Substitutions in a minibinder against CutA

A glutamate on a helix of the target, the divalent-cation tolerance protein CutA from Gammaproteobacteria, lay surrounded by side chains of a 90-residue minibinder. All structures and binding changes described here came from computation, and none was measured at the bench.

Target sequence: MASFILLRVSTPNQEIAGAIAEELVGKHLAASVHVTGPIDTTYWWKDRIHDGVEWQCEARTHESLECRVMQVIANLHPYEVPEIFSQKLQAITPEYEAWLTRYTTGKANS

Starting binder: SSPEERAIREALNAIYRLGEAASDPEAERRLEEAARRAGGRHRRFFESVVEGLRLFREKRTREAIRLLAKAAKPYRRFSRRGASAEEEEQ

Predicted starting complex, target first:
């Protein structure tokens, strides 16, 4: 049973999100990455509420690549502790699952 | 916060708001002033931020991001998620 994930990281600008996306796909660490934004954010920081504008970088990849994906993000992200999490991705069609495999673990093992 | 810390955060904010900083004709001058307030201790960092802005203006976006990310790495602890340098002053 294949175990794919959606891994999402927020970035302060679209250029950083784009750089992460290009590197992840180019290294076959993600089959695709979606960049969305700008989004309005509201969050707590040092006991005050702040507003901001950020971008979302959402990678479609295999769970076995998570550590390598995190390393790419850590090398490009300007925050010490970026907002990042993952969710399970269930590929509904066998064709989509095969495509995900081809451009992640199928390339990383070749 | 100290003048040194404020100067470092100002440079980090230029990275966070890269498009705005690169479009601002005063950005390099303000970064040079920030470097002086830091007493020269972080000169390579401030110079790298200025160079990153120049690379970005030249449409060398991937080079700019890589340079900026590397330069900022030792300074990430001064990061405030989206906070401006003015909000850090007390």
């Amino acid at each position: 049973m294949a175990s794919f994930i959606l891994l999402r990281v927020s970035t302060p600008n679209q250029e950083i999100a784009g750089a992460i996306a290009e590197e992840l796909v180019g290294k076959h660490l993600a089959a695709s990455v979606h960049v969305t934004g700008p989004i309005d954010t509201t969050y707590w920081w040092k006991d005050r509420i702040h507003d901001g504008v950020e971008w979302q970088c959402e990678a479609r990849t295999h769970e076995s690549l998570e550590c390598r994906v995190m390393q790419v993000i850590a090398n490009l992200h300007p925050y010490e502790v970026p907002e990042i999490f993952s969710q399970k991705l269930q590929a509904i069609t066998p064709e989509y699952e095969a495509w995900l495999t081809r451009y992640t673990t199928g390339k990383a093992n070749s | 916060s100290s003048p040194e810390e404020r100067a470092i955060r100002e440079a980090l904010n230029a990275i966070y708001r890269l498009g705005e900083a690169a479009s601002d004709p005063e950005a390099e001058r303000r970064l040079e002033e920030a470097a002086r307030r830091a007493g020269g201790r972080h000169r390579r960092f401030f110079e790298s931020v200025v160079e990153g802005l120049r690379l970005f203006r030249e449409k060398r976006t991937r080079e700019a991001i890589r340079l900026l990310a590397k330069a900022a790495k030792p300074y990430r602890r001064f990061s405030r998620r989206g906070a401006s340098a003015e909000e850090e002053e007390q």

That glutamate was the target's Glu15, and the binder's Leu18, Phe56, Thr61 and Ile65 all rested against it. The binder's first helix met the target's loops around Asn13 and Pro78, while its C-terminal loop reached toward Tyr43 and Trp45 on a target strand. Each variant was built on the running best, initially the starting design, and compared with it.

1. The binder received p.Ile65Val and p.Tyr75Leu, and the predicted outcome was a decline in binding. In helix 5, the smaller valine still sat against the target's Glu15, Ile16 and Ala19, as isoleucine had. Loop position 75 made no steady contact with either side chain. The contacts therefore did not explain the decline, and neither substitution was kept.

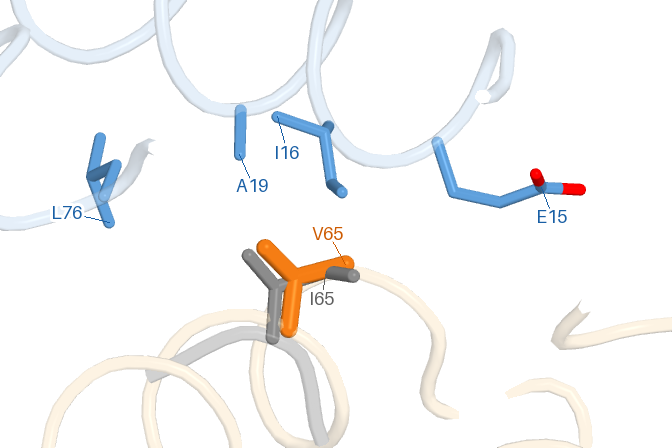
The p.Ile65Val site with target Glu15, Ile16, Ala19 and Leu76, showing the old side chain in gray, the new one in orange and target residues in blue. Here and below, any dashes link polar atoms that lie close in one sampled model; the text counts only contacts that most of the models share.

2. For the variant with p.Phe56Tyr and p.Ile65Val, the computed verdict was an improved binder. In helix 4, tyrosine kept phenylalanine's packing against the target's Glu15 and added a hydrogen bond to it, while Val65 retained isoleucine's neighbours. A hydroxyl is a natural partner for a carboxylate and may have helped, but neither substitution was tested alone. Both were carried forward in the new running best.

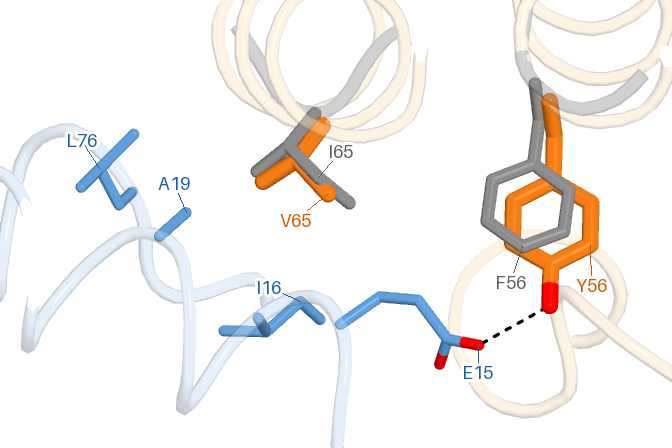
The p.Phe56Tyr and p.Ile65Val sites with target Glu15, Ile16, Ala19 and Leu76.

3. Modelling placed the combination of p.Tyr56Phe and p.Arg62Ala below the running best. Phe56 gave up the hydrogen bond to the target's Glu15. In helix 5, Arg62 had lain along the target's Gly18, Ala19 and Glu22, hydrogen bonding to the Gly18 backbone and forming a salt bridge with Glu22. Alanine only grazed Glu22. Losing a long, charged side chain opposite an acidic helix was a plausible cost, though the pairing left its share uncertain.

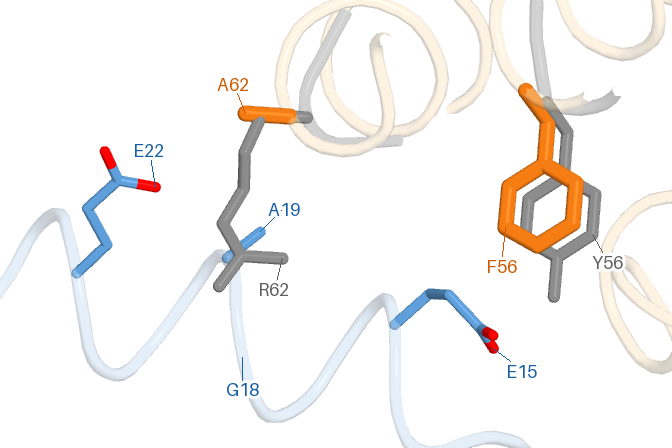
The p.Tyr56Phe and p.Arg62Ala sites with target Glu15, Gly18, Ala19 and Glu22.

4. With p.Arg81Ser and p.Glu86Gln, the binder was predicted to bind about as well as the running best. The binder's loop residue Arg81 had rested on the target's Tyr43 and formed salt bridges with Glu54 and Glu83, whereas serine merely brushed Trp45 and Val81. Position 86, previously without a steady partner, gained a hydrogen bond to the backbone of the target's Val53. Either the salt bridges were worth little or the new bond offset their loss. The running best stayed as it was.

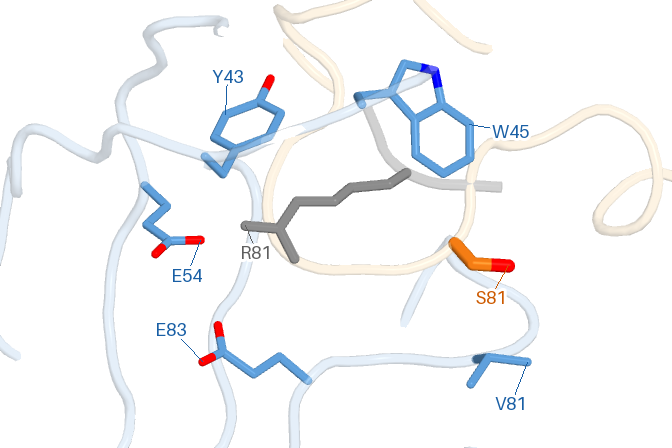
The p.Arg81Ser site with target Tyr43, Trp45, Glu54, Val81 and Glu83.

5. Once p.Leu18Phe and p.Val65Ala were built in, the target was expected to find the binder a far looser partner. Leu18, in helix 2, and Val65 had both touched the target's Glu15, with valine also covering Ile16 and Ala19. The variant could not be placed reliably on the target, so no new contacts could be read. Phenylalanine may have crowded the site, or alanine may have left it underfilled.

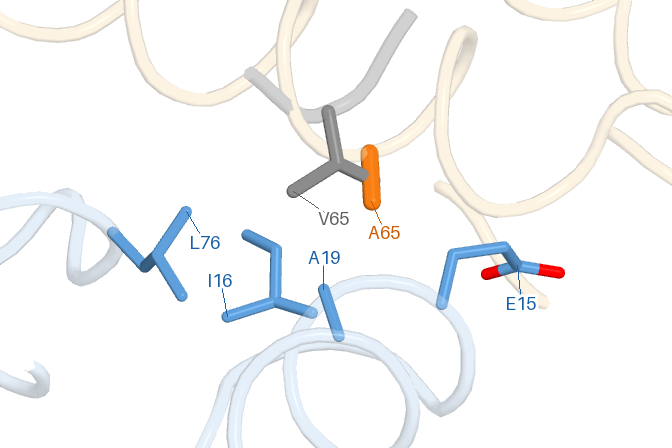
The p.Val65Ala site with target Glu15, Ile16, Ala19 and Leu76.

6. After p.Ile15Val and p.Tyr16Phe, the binder showed a loss in predicted affinity. Both helix 1 positions kept their backbone hydrogen bonds to the target's Asn13, and Phe16 lay against Pro12, Pro78 and Tyr79 just as tyrosine had. Only a methylene and a hydroxyl had been removed, and the contacts offered no explanation for the loss.

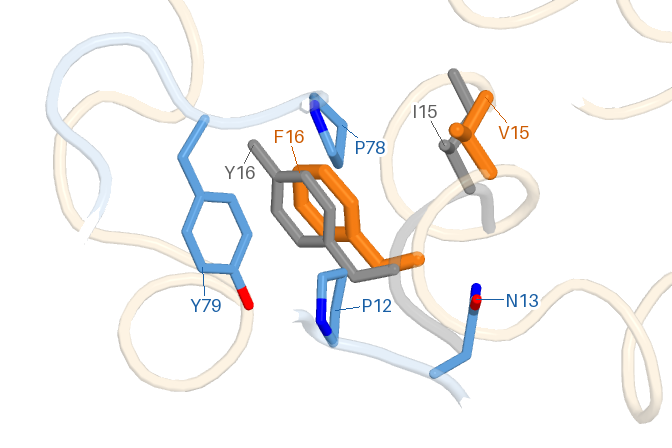
The p.Ile15Val and p.Tyr16Phe sites with target Pro12, Asn13, Pro78 and Tyr79.

7. The substitution p.Arg80Ser was made alone, and the predicted outcome was essentially no change. Arginine at this binder loop position had leaned on the target's Trp45, while serine made only glancing contact with Tyr43 and Trp45. Arginine often pairs well with an aromatic ring, but here that contact appeared dispensable. The running best kept its arginine.

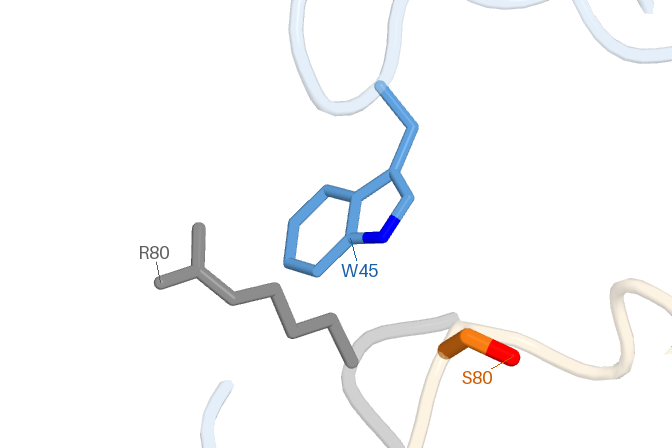
The p.Arg80Ser site with target Trp45, with the old binder laid onto the new pose.

8. For p.Arg77His, the computed verdict was an equivalent binder. Arginine and histidine alike only skimmed the target's Glu80 from this loop position. An opposite charge nearby does not guarantee a salt bridge, and with none to lose, the arginine seemed easy to replace. The substitution was not adopted.

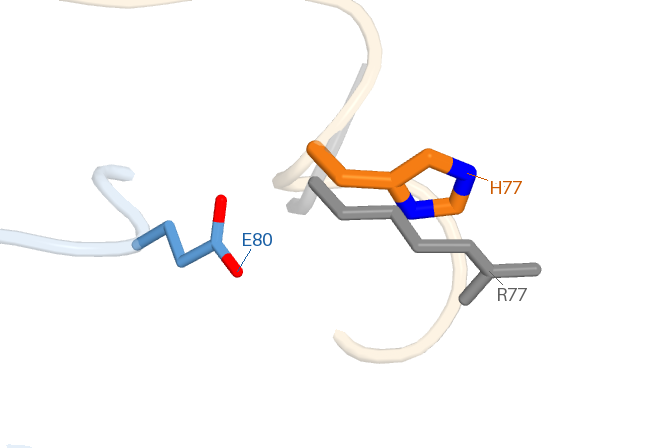
The p.Arg77His site with target Glu80.

9. Modelling placed p.Val65Leu far below the running best. Leucine still met the target's Glu15 and Ile16 but lost Ala19, and the binder shifted on the target. Binder Ile15 and Ala72 picked up target Pro78, and binder Ala69 reached His77. Meanwhile binder Thr61 left Glu15, and hydrogen bonds disappeared from binder Lys73 to Asn75 and from binder Arg76 to the Ala74 backbone. Since isoleucine, an isomer of leucine, had fitted here, shape was the likely problem. Valine and isoleucine branch at the beta carbon, whereas leucine branches farther out and may have pushed the helices out of register.

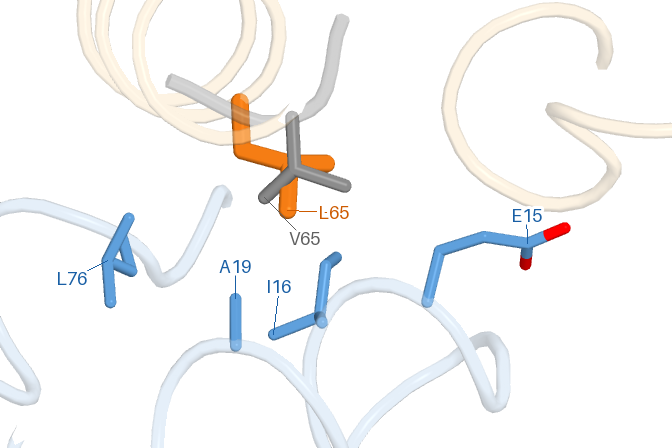
The p.Val65Leu site with target Glu15, Ile16, Ala19 and Leu76.

10. The variant with p.Leu18Arg and p.Ser84Asp was predicted to bind worse than the running best. Arg18 lost leucine's contact with the target's Glu15 despite its complementary charge, and Asp84 in the loop lost serine's faint touch on Tyr43. Binder Ile15 no longer hydrogen bonded to Asn13, nor Tyr56 to Glu15, and binder Tyr16 left Tyr79. The tail gained contacts, from Ala85 to target His50 and through salt bridges from Glu86 and Glu89 to target Lys46 and Arg48. These apparently could not make up for the disturbance around Glu15.

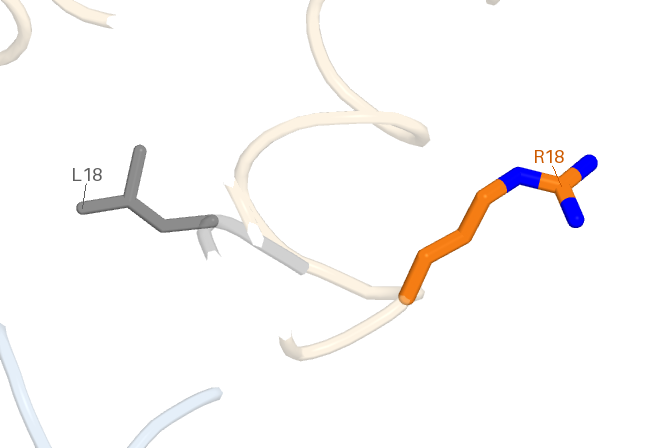
The p.Leu18Arg site, with the old binder laid onto the new pose and no target residue near enough to draw.

11. Given p.Tyr56Phe and p.Arg81Tyr, the binder was expected to be neither a tighter nor a looser partner. Phe56 again lacked the hydrogen bond to the target's Glu15. Tyr81 exchanged arginine's salt bridges and Tyr43 contact for packing against the target's Trp45 and Val81, and binder Ser79 gained contacts with Tyr79 and the Glu80 backbone. The hydroxyl at 56 was thus not indispensable, although the loop's gains might have masked its loss. This cast more suspicion on p.Arg62Ala in variant 3. The running best was unchanged.

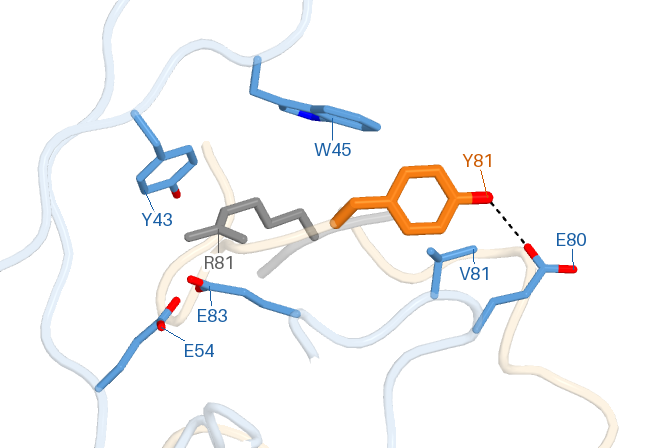
The p.Arg81Tyr site with target Tyr43, Trp45, Glu54, Glu80, Val81 and Glu83.

12. After p.Arg76Glu and p.Arg77Ile, computed affinity fell below that of the running best. The binder's loop residue Arg76 had hydrogen bonded to the backbone of the target's Ala74 and His77 while lying along Pro78, Tyr79 and Glu80. Glutamate kept the Tyr79 contact and bonded backbone to backbone with Glu80, as Ile77 did with Glu80 and Val81. The pose moved, bringing binder Arg62 onto target Glu23 and binder Val65 and Arg66 onto Leu76, and breaking the bond from binder Lys73 to Asn75. A carboxylate cannot donate hydrogen bonds to backbone carbonyls as arginine does, making position 76 the likelier cause, though it was not isolated.

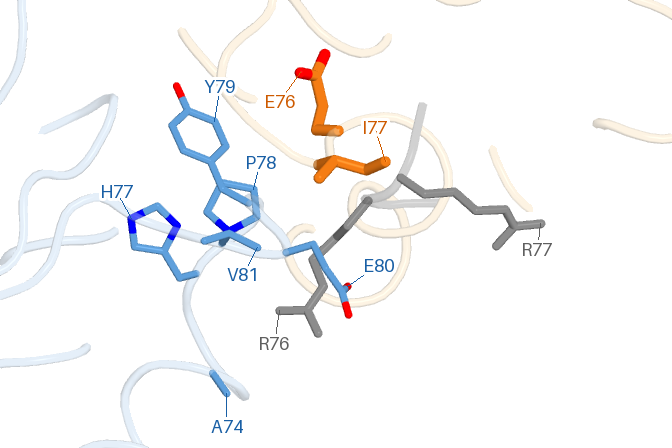
The p.Arg76Glu and p.Arg77Ile sites with target Ala74, His77, Pro78, Tyr79, Glu80 and Val81.

13. The binder received p.Val65Arg and p.Arg81Tyr, and the predicted outcome was a steep decline. No dependable pose emerged to compare with the old contacts at either position. Tyr81 had been tolerated in variant 11, so suspicion fell on Arg65. A long, charged side chain would probably struggle to fit where valine had nestled against the target's Ile16 and Ala19, even with Glu15 beside it.

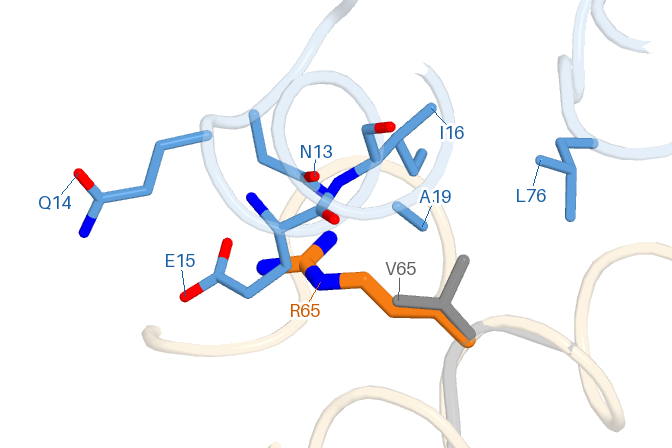
The p.Val65Arg site with target Asn13, Gln14, Glu15, Ile16, Ala19 and Leu76, with the variant laid onto the earlier design's pose.

14. For p.Leu18Ile with p.Glu88Asp, the computed verdict was a comparable binder. Isoleucine preserved leucine's contact with the target's Glu15, suggesting that position 18 accepted either aliphatic shape. In the tail, the shorter aspartate lost glutamate's salt bridge to the target's Arg48 at no apparent cost. Neither substitution was retained.

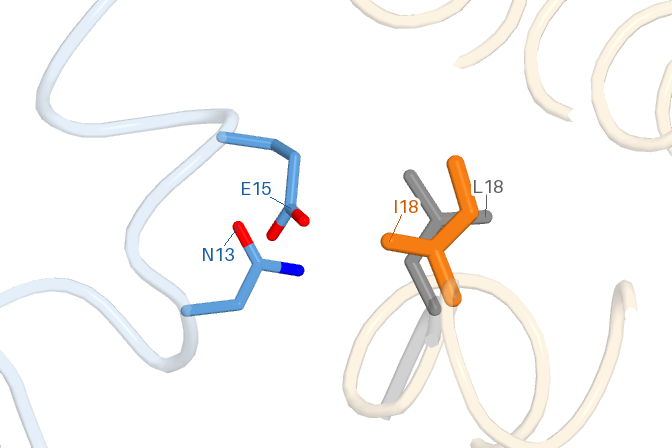
The p.Leu18Ile site with target Asn13 and Glu15.

15. Modelling placed p.Arg77Lys with p.Ala85Tyr level with the running best. Lysine, like arginine, hardly reached the target's Glu80, and loop position 85 found no steady partner as either alanine or tyrosine. An added ring seemed to offer nothing without a surface to settle on, and the running best stood.

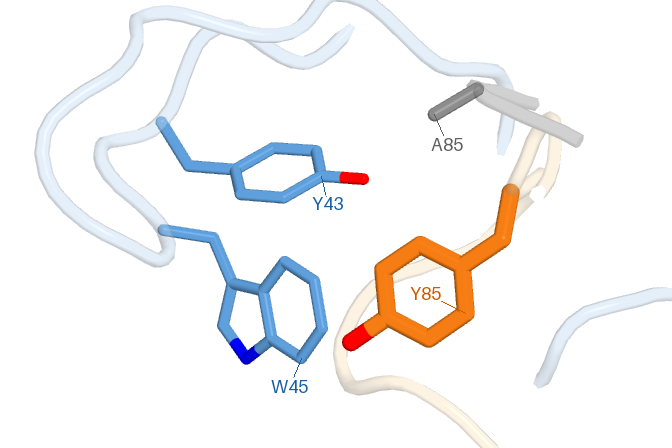
The p.Ala85Tyr site with target Tyr43 and Trp45, with the old binder laid onto the new pose.

16. The p.Glu88Ala variant was predicted to bind much as the running best did. Alanine gave up the salt bridge to the target's Arg48 and made no lasting contact, confirming with a single substitution what variant 14 had suggested. An ion pair on a presumably mobile, solvent-exposed tail often contributes little. Glutamate stayed in the running best.

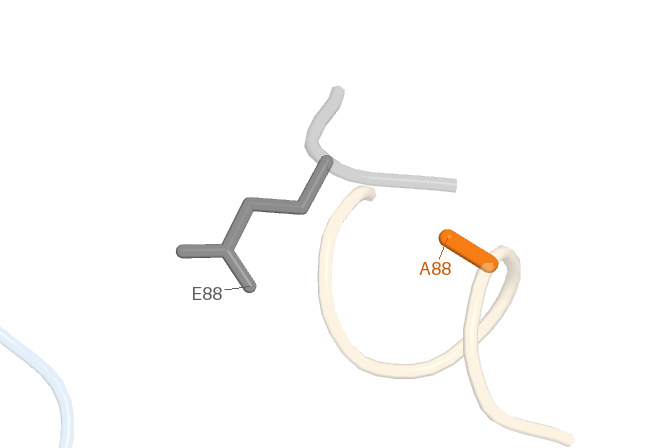
The p.Glu88Ala site, with the old binder laid onto the new pose and no target residue within drawing range.

17. With p.Arg66Met engineered in, the target was expected to hold the binder about as tightly as before. From helix 5, arginine had formed a salt bridge with the target's Glu23, whereas methionine lay against Leu76. The position could apparently serve either an acidic or a hydrophobic neighbour, and this even trade was not carried forward.

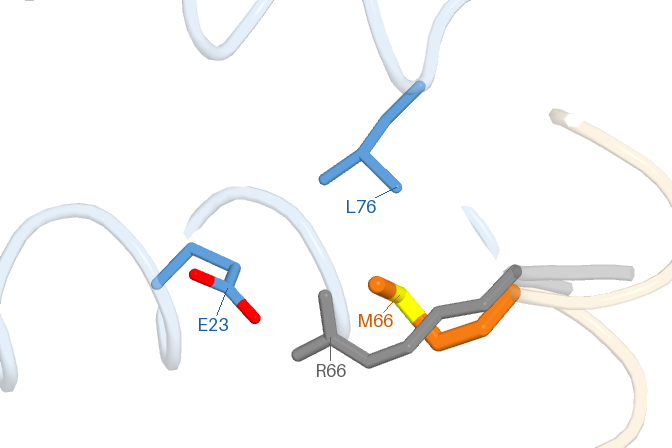
The p.Arg66Met site with target Glu23 and Leu76.

18. After p.Leu12Phe, the binder showed a large gain in predicted affinity. Leucine in helix 1 had made no steady contact, and phenylalanine only just reached the target's Pro78, which binder Tyr16 no longer packed against. In the loop, binder Ser79 gained packing on target Tyr79 and a hydrogen bond to the Glu80 backbone, and binder Arg80 hydrogen bonded to Tyr79. Rings pair well with proline, but so light a touch hardly explained the size of the gain. Phenylalanine may have acted indirectly by helping the loop settle. This variant became the running best.

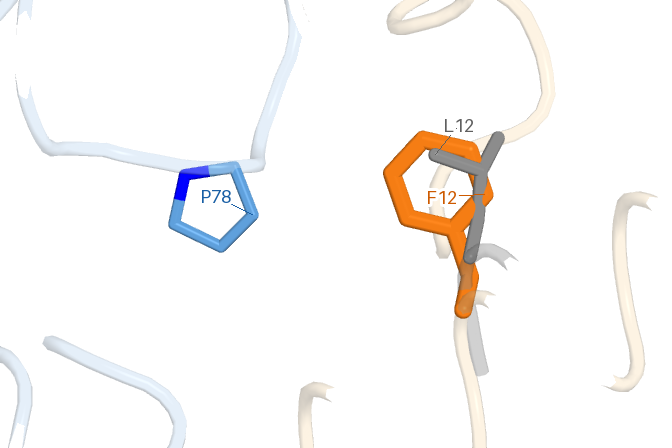
The p.Leu12Phe site with target Pro78.

The best design overall carried p.Leu12Phe, p.Phe56Tyr and p.Ile65Val. It was predicted to bind far better than the starting design, with a confidently modelled interface.

Final binder: SSPEERAIREAFNAIYRLGEAASDPEAERRLEEAARRAGGRHRRFFESVVEGLRLYREKRTREAVRLLAKAAKPYRRFSRRGASAEEEEQ

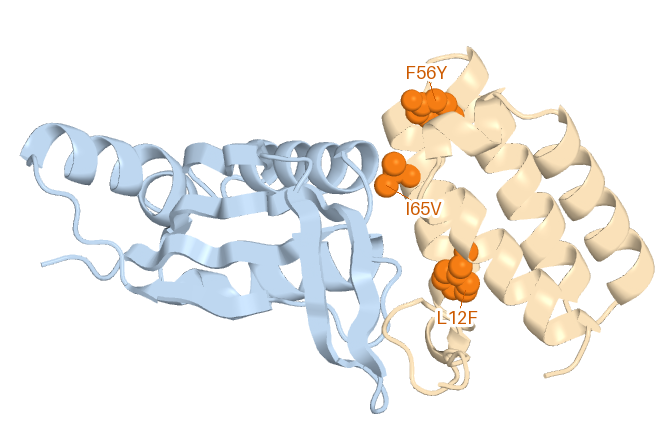
The whole final complex, with the target in pale blue, the binder in pale orange and side chains that differ from the start as orange spheres.

For this target, the predictions favored a close fit against the helix bearing Glu15, Ile16 and Ala19. That meant a beta-branched hydrophobic residue at binder position 65, leucine or isoleucine at 18, and an aromatic ring at 56, with tyrosine possibly preferable. Near the target's Pro78 and Tyr79, phenylalanine at binder position 12 gave the clearest gain. On the evidence of paired substitutions, the predictions also favored keeping binder Ile15 and Tyr16 beside Asn13, Arg62 opposite Glu22, and Arg76 against the backbone of Ala74 and His77. Binder positions 66, 77, 80, 81, 85, 86 and 88 tolerated the replacements tried, even when salt bridges were lost. The clearest thing to avoid was leucine at 65. Alanine or arginine at 65, phenylalanine or arginine at 18, and glutamate at 76 also looked unfavorable, although each was tested only alongside another substitution.